A glutamate lies along a strand of this target, a DUF4352 domain-containing protein from Bacteroidota, and the starting nanobody meets it with both CDR1 and CDR3. Each trial tests a few replacements on the incumbent, the best design so far. All structures and binding outcomes here are computer predictions, with nothing measured at the bench.

The target: MVPAAQGYVKISRDDNKNYAIQIEIKNLAESTRLHPPKAAYVVWMETTDNGTKNLGNLKSSSGFFTSGLTGTLEAVTPFKPKRVFITAEDRSNINYPGTQAVLSTKTF

The starting nanobody: EVQLVESGGGQVETGGSLRLSCQASGSNFDKYVMAWFRQRPGKEREFVATINGNGGITTYGSSVKGRFTISRDNAKSTVYLQMNSLKPEDTAVYYCYALRKSKKSWGQGTQVTVSS

The two are predicted to dock like this:
């Protein structure tokens, strides 16, 4: 469990049902400082009809006035997002999420 | 702002292959999500494939998965679409697309024609 992380997911769509997804999460611990330590934060998207998709890793940077990291990701997808969630993982290009959840949205 | 120029389109027979290229101008190419879209005759523009900035994550539209491969060369600021096992329904104008900081950029397109 990664306490104190919080942020937002913005989803925009066009008339052709393509979705742009923007994610920003603040107050992240470095993934190597988790218990157990992890290599990356991976963002996942549950879809209505196409399973769960790896959207990529959060790109981390330090905030100016925060002690934690800010993680960001942008993605484009043809699939309608049902829910977005983030796990901490031992490696990045994986097909299935592990059990160390960081953050999840409600169902859209 | 990034400018995108597609190339590599042309005419090919069913079952053939083509490789499209999209040259990006501007800085920070490795920060962009890149994608290919296409517009078939009489249809709306549709998603084909996307690739994230470091190239590790790709997603394909269901009609092209297994036949098309998106890739990128960040040193050359170029994204590619390898199209194999082409079908007449792949006939379309193919557009390169770039996304960064919620700003979308489109190329002018390249025509692909797959003959029977």
């Amino acid at each position: 469990m990664v306490p104190a992380a919080q942020g937002y997911v913005k989803i925009s769509r066009d008339d052709n049902k393509n979705y742009a997804i923007q994610i920003e999460i603040k107050n992240l611990a470095e993934s190597t400082r988790l218990h157990p330590p992890k290599a990356a934060y991976v963002v996942w998207m549950e879809t209505t009809d196409n399973g769960t998709k790896n959207l990529g890793n959060l790109k981390s940077s330090s905030g100016f006035f925060t002690s934690g990291l800010t993680g960001t990701l942008e993605a484009v997808t043809p699939f309608k997002p049902k829910r977005v969630f983030i796990t901490a993982e031992d490696r990045s290009n994986i097909n299935y999420p592990g059990t160390q959840a960081v953050l999840s949205t409600k169902t859209f | 702002e990034v400018q995108l120029v597609e190339s590599g389109g042309g005419q090919v027979e069913t079952g053939g292959s083509l490789r499209l290229s999209c040259q990006a101008s501007g800085s920070n190419f490795d920060k962009y999500v890149m994608a290919w879209f296409r517009q078939r005759p009489g249809k709306e523009r549709e998603f084909v494939a996307t690739i994230n900035g470091n190239g590790g994550i790709t997603t394909y539209g269901s009609s092209v998965k297994g036949r098309f491969t998106i890739s990128r060369d960040n040193a050359k600021s170029t994204v590619y679409l390898q199209m194999n096992s082409l079908k007449p329904e792949d006939t379309a104008v193919y557009y390169c697309y770039a996304l960064r900081k919620s700003k979308k950029s489109w190329g002018q397109g390249t025509q692909v024609t797959v003959s029977s």

Numbering runs sequentially along each chain, with no antibody scheme. The glutamate is the target's E74, and at the outset the binder's V33 rests against it while K101 and S102 form backbone hydrogen bonds to it. Nearby, the binder's Y97 meets the target's V76, and framework residues F37 and F47 cover the target's N18 and P78.

## Trial 1

A35N+L99M+R100N is expected to reduce affinity sharply. The binder's A35, L99 and R100 originally only graze the target's E74 to V76 stretch, yet the variant has no reliable docked position. Such light contacts do not explain the size of the loss.

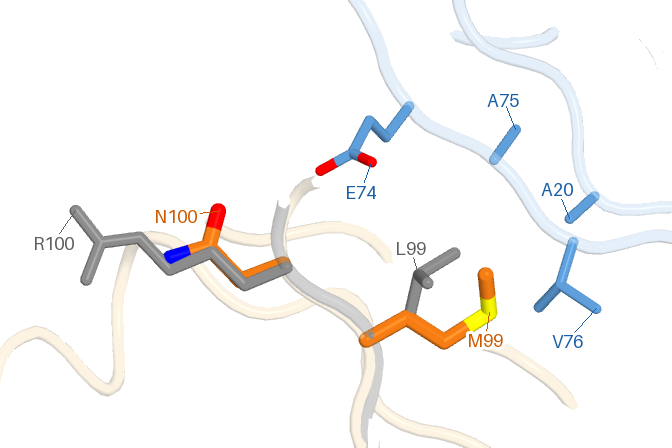
L99M+R100N overlaid on the earlier pose near target E74, A75 and V76, with old side chains gray, new ones orange and target residues blue. Only one of the repeated predictions is pictured each time, with dashes for its possible hydrogen bonds; the text follows the consensus of the predictions, so the two can differ.

## Trial 2

With T50I+S102Y, expected affinity falls steeply. The binder's T50 in CDR2 brushes the target's V76, and S102 in CDR3 hydrogen bonds to the target's Q22. Tyrosine may be too bulky and rigid to take the serine's place, but the new pose is too uncertain to tell.

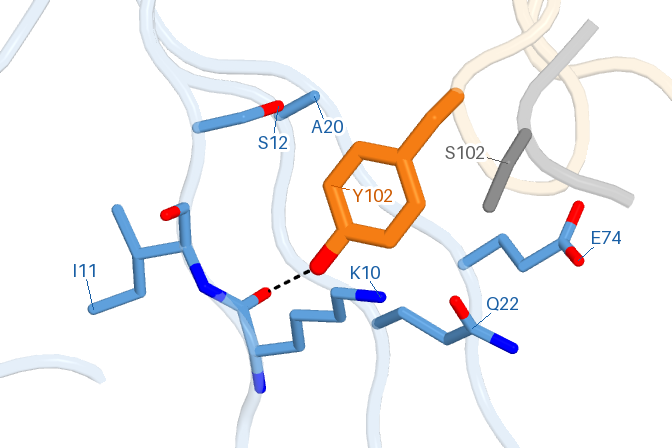
S102Y beside target S12, Q22 and E74.

## Trial 3

G56A+T59R is also expected to reduce affinity greatly. In CDR2, G56 skims the target's N93 and T59 leans on its F79. Alanine restricts the backbone and arginine adds a long, charged chain, so either could contribute to the lack of a settled pose.

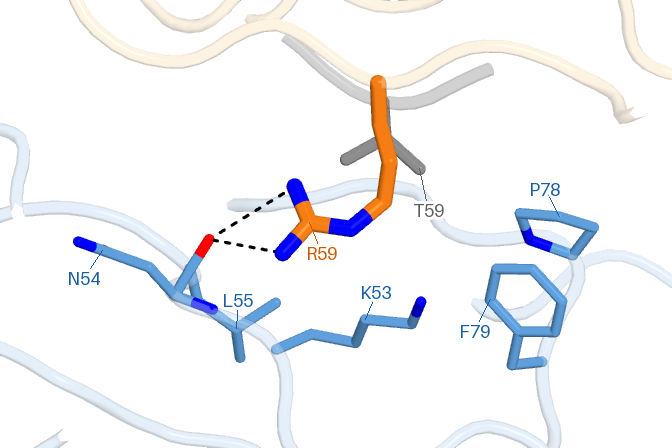
T59R near target K53, P78 and F79.

## Trial 4

A large drop in predicted affinity follows V33D+L99V+K104I, and no dependable complex emerges. The binder's V33 lies against the target's E74, so aspartate there could set one negative charge against another. L99 and K104 start with only marginal contacts, though their replacements may matter too.

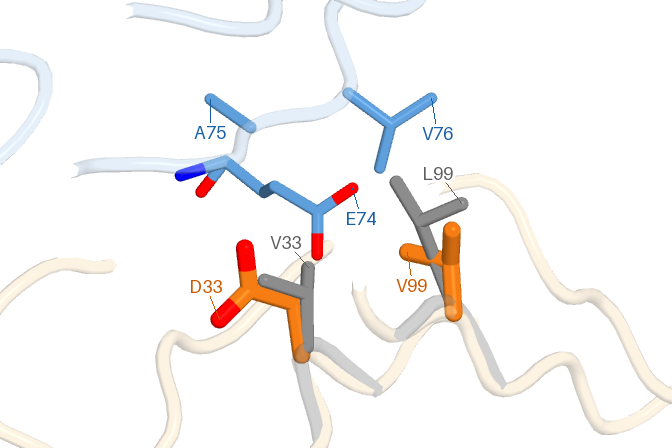
V33D+L99V overlaid on the earlier pose by target E74, A75 and V76.

## Trial 5

L99P+S102F is expected to reduce affinity severely. Proline constrains CDR3 just ahead of its backbone bonds to the target's E74, while phenylalanine removes the hydroxyl that bonds to the target's Q22. With the docking unresolved, these remain possible causes.

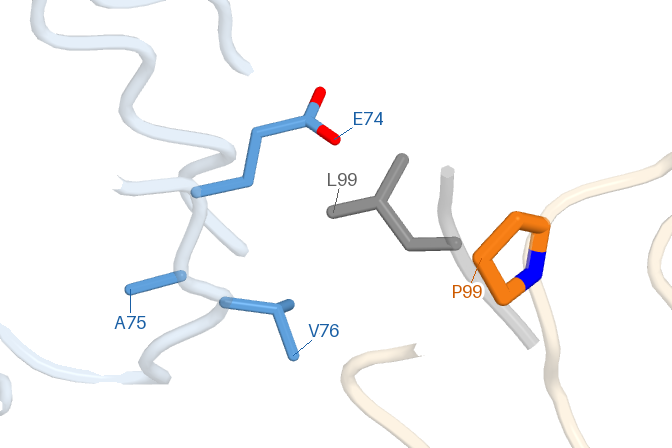
L99P overlaid on the earlier pose next to target E74, A75 and V76.

## Trial 6

For I57L+L99W+K104R, the prediction is much weaker binding. The binder's I57 sits against the target's N54, and K104 just reaches its A20. Those replacements are conservative, whereas tryptophan at 99 adds considerable bulk beside the target's strand. Crowding is plausible, but there is no trustworthy pose to check.

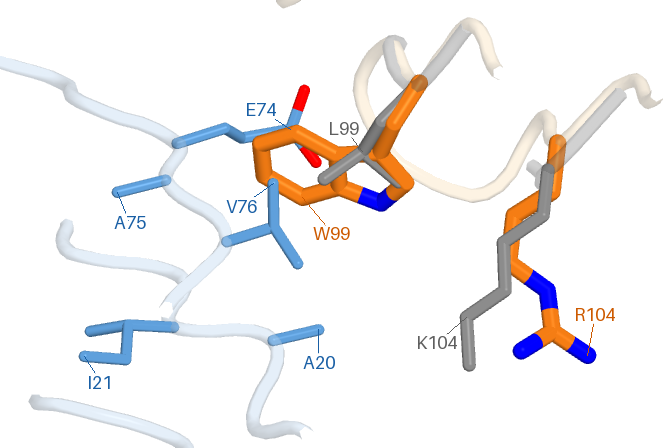
L99W+K104R overlaid on the earlier pose near target A20, E74 and V76.

## Trial 7

T50A+N52L+L99Y is expected to reduce affinity by a wide margin. CDR2 gives up two small polar side chains, T50 near the target's V76 and N52 near its G56, while CDR3 gains a ring. The original contacts are faint and do not reveal why the docking becomes uncertain.

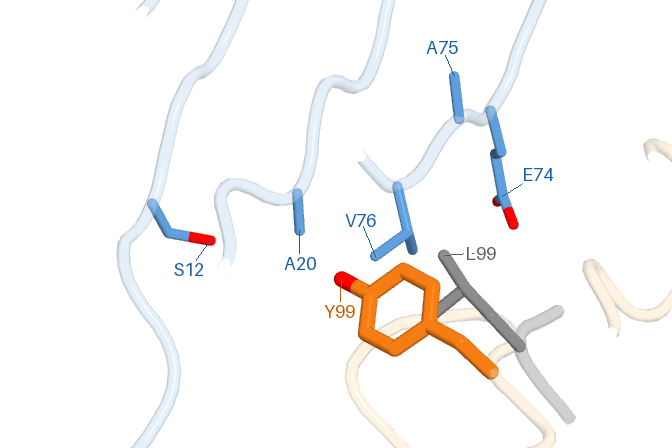
L99Y among target A20, E74 and V76.

## Trial 8

Predicted affinity drops heavily with G56P+T59R+S102R, which finds no convincing pose. Proline stiffens CDR2, and arginines displace the residues touching the target's F79 and Q22. The target's K53 and K10 lie near those spots, so charge repulsion is one possibility. The starting design remains the incumbent.

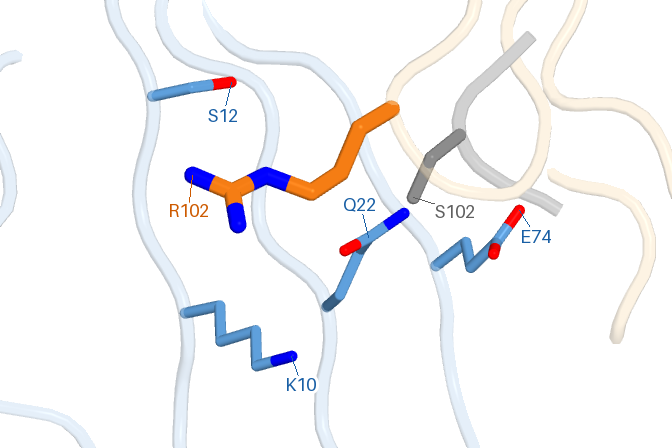
S102R near target K10, Q22 and E74.

## Trial 9

G55D+I57H is expected to enhance affinity greatly. The binder's G55 has no lasting contact, but D55 rests on the target's N57 and hydrogen bonds to its backbone. Where I57 simply leans on the target's N54, H57 bonds to that residue's backbone, lies along N54, L55 and G56, and bonds to N93.

The binder's N52 also gains a bond to the target's L55 backbone, although T59 loses the target's F79. Polar side chains probably suit this edge because its backbone offers available hydrogen-bond partners. Both replacements enter the new incumbent.

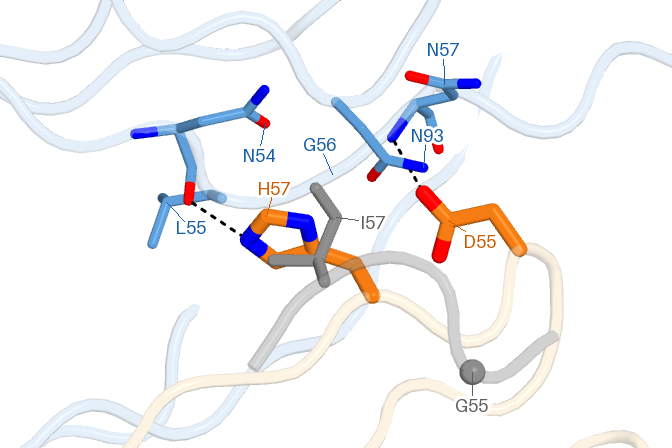
G55D+I57H along target N54, L55, G56, N57 and N93.

## Trial 10

Y97W+R100Y is expected to reduce affinity. Tryptophan covers the target's V76 as tyrosine does, and position 100 still only brushes the target's E74. However, the binder's V33 and F47 both lose contact with V76, suggesting looser packing around that valine.

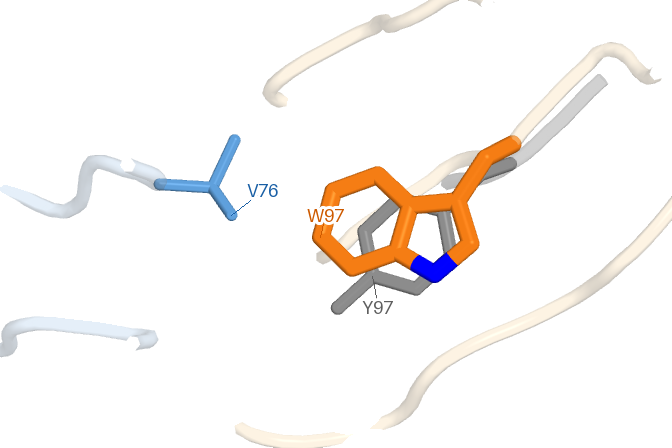
Y97W against target V76.

## Trial 11

Expected affinity declines with L99R+K104P. In the incumbent, L99 now lies against the target's E74 and V76, but R99 contacts its A20 instead, and P104 loses a faint contact with its D14. The binder's S102 forfeits its bonds to the target's Q22 and E74, which points to a displaced CDR3.

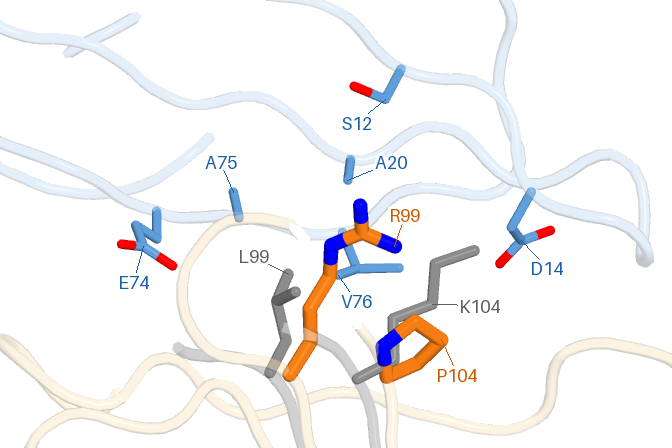
L99R+K104P near target D14, A20, E74 and V76.

## Trial 12

K101N+S102M is expected to enhance affinity. Both positions keep their backbone bonds to the target's E74. Methionine trades the serine's bond to Q22 for contact across the target's K10, I11, S12, A20 and Q22. Its flexible, unbranched, nonpolar chain may settle across these strands more easily than the rings or arginine tried earlier, though N101 could share the credit. The pair is carried forward.

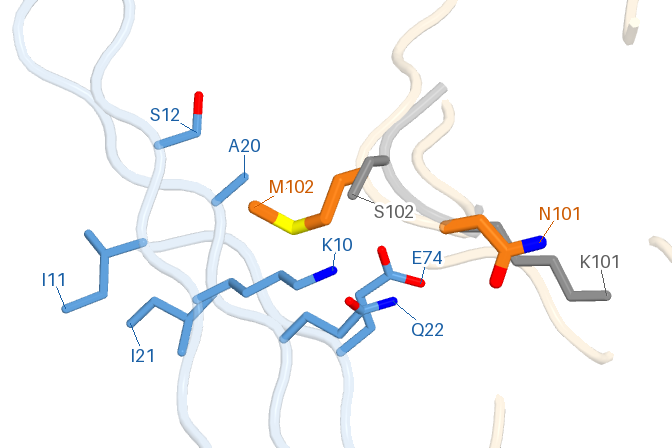
K101N+S102M with target K10, I11, S12, A20, Q22 and E74.

## Trial 13

N54Y+Y97W leaves expected affinity about the same. The binder's N54 bonds to the target's N57 backbone and touches its K59, while Y54 gives up the bond and lies on L58 and K59. W97 retains the target's V76. Smaller gains and losses elsewhere may cancel, and the incumbent stays.

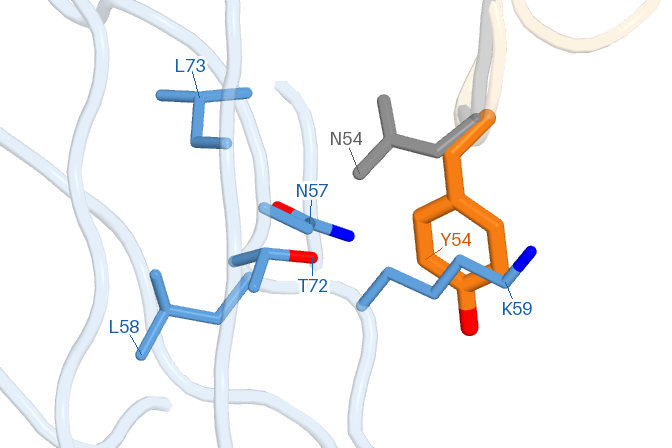
N54Y beside target N57, L58 and K59.

## Trial 14

T50H+N101S is expected to reduce affinity substantially. Histidine presses on the target's V76, which threonine only grazes, and S101 preserves the backbone bond to its E74. The binder's K104 even gains a bond to the target's S12. The contacts do not account for this result.

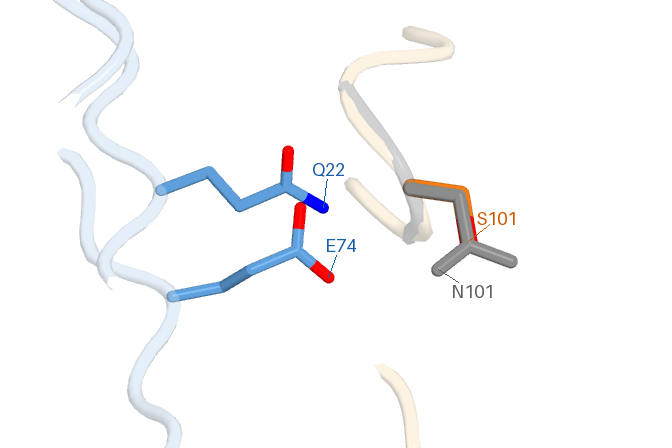
N101S near target Q22 and E74.

## Trial 15

With N52F+Y97W, predicted binding is far weaker and the pose becomes unreliable. Phenylalanine cannot make the side-chain hydrogen bond that the binder's N52 forms to the target's L55 backbone, and it needs more room. Since W97 docks in other variants, position 52 is the likelier cause.

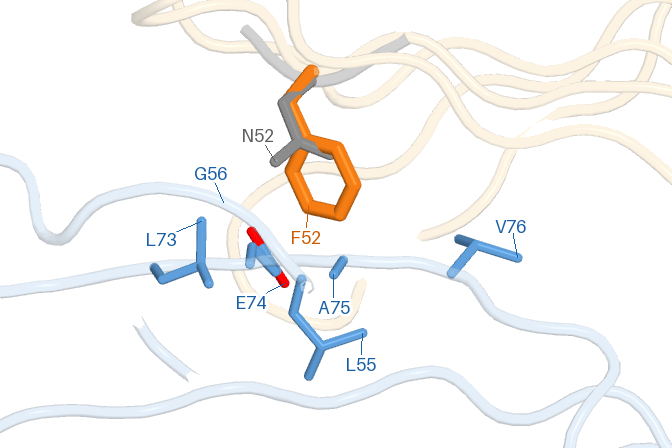
N52F overlaid on the earlier pose near target L55, G56 and L73.

## Trial 16

G53A+N54Y+Y97W is expected to enhance affinity. Again Y54 exchanges a bond to the target's N57 for packing on L58 and K59, and W97 covers the target's V76. Only G53A separates this variant from trial 13, so alanine makes the difference in this setting. It has no persistent target contact and may instead steady CDR2 by limiting backbone freedom. All three replacements join the incumbent.

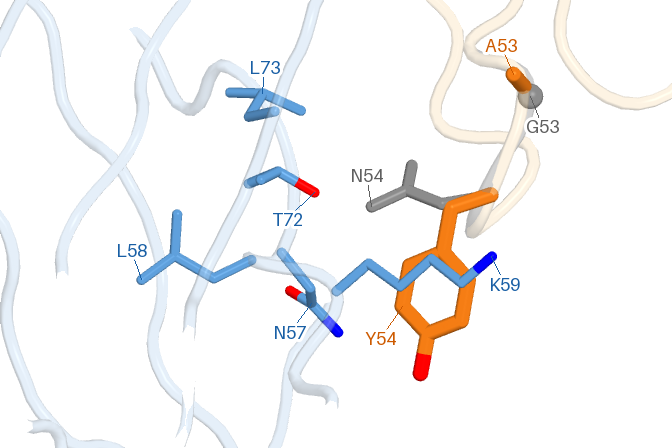
G53A+N54Y near target N57, L58 and K59.

## Trial 17

Little change in affinity is expected from N52T+D55H. The binder loses its hydrogen bonds to the target's L55 and N57 backbones, but T52 meets the target's L73 and H55 lies on its N57 and K59. New packing may offset the missing bonds. Neither replacement is kept.

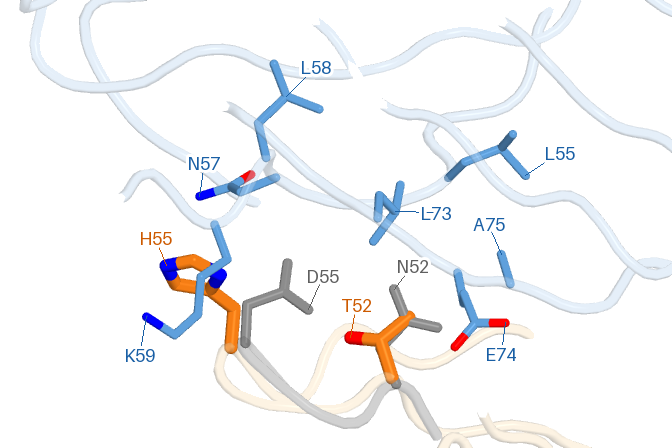
N52T+D55H among target L55, N57, K59 and L73.

## Trial 18

W97Y+N101F holds predicted affinity roughly level, so the incumbent stands. The restored tyrosine still covers the target's V76, and F101 maintains the bond to its E74. That bond uses the binder's backbone, which probably explains why such different side chains preserve it.

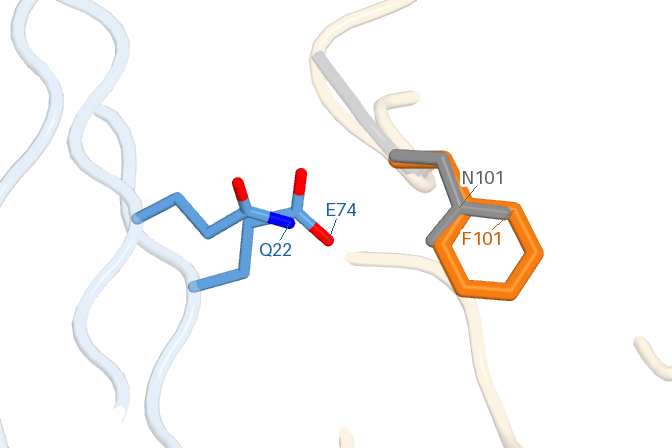
N101F beside target Q22 and E74.

## Trial 19

N52Y+Y54R+L99I is expected to reduce affinity drastically, leaving no credible pose. A ring again replaces the binder's N52, and arginine takes over from the tyrosine lying on the target's positively charged K59. Isoleucine also reshapes the side chain touching the target's A20 and E74. Crowding and repulsion are both plausible.

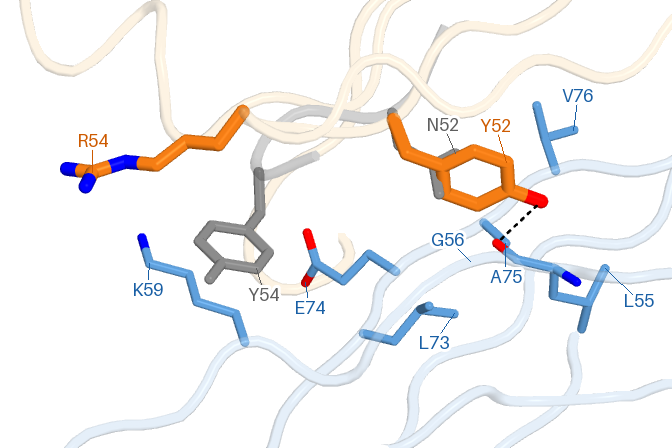
N52Y+Y54R near target L55, K59 and L73.

## What the target asks of a binder

The best design comes from trial 16 and carries G53A+N54Y+G55D+I57H+Y97W+K101N+S102M. Its modelled interface is confident, and its expected affinity is far above that of the start.

Its sequence: EVQLVESGGGQVETGGSLRLSCQASGSNFDKYVMAWFRQRPGKEREFVATINAYDGHTTYGSSVKGRFTISRDNAKSTVYLQMNSLKPEDTAVYYCWALRNMKKSWGQGTQVTVSS

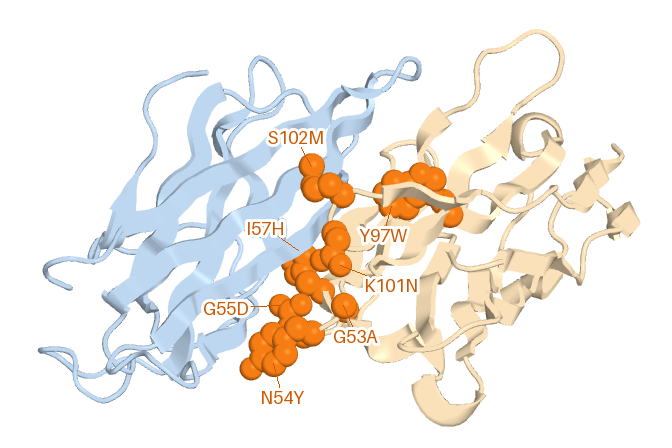
The final complex, with the target pale blue, the binder pale orange and side chains that differ from the start as orange spheres.

The predictions favor a CDR3 whose backbone at 101 and 102 bonds to the target's E74, with flexible, nonpolar methionine at 102 spanning the neighboring strands. An aromatic at 97, either tyrosine or tryptophan, covers the target's V76. Leucine is best left at 99, since every variant replacing it does worse, though always alongside other changes. The binder's V33, F37 and F47 supply further packing.

In CDR2, the predictions favor polar side chains that reach the target's backbone from N54 to N57: asparagine at 52, aspartate at 55 and histidine at 57. Threonine at 52 with histidine at 55 does about as well. Alanine at 53 helps in a design where Y54 lies on the target's L58 and K59.

Judging from combined replacements, the choices to avoid are large nonpolar or aromatic side chains at 52, rings or arginine at 102, a negative charge at 33, arginine at 59, proline in these loops, and replacing T50 or G56 of the binder.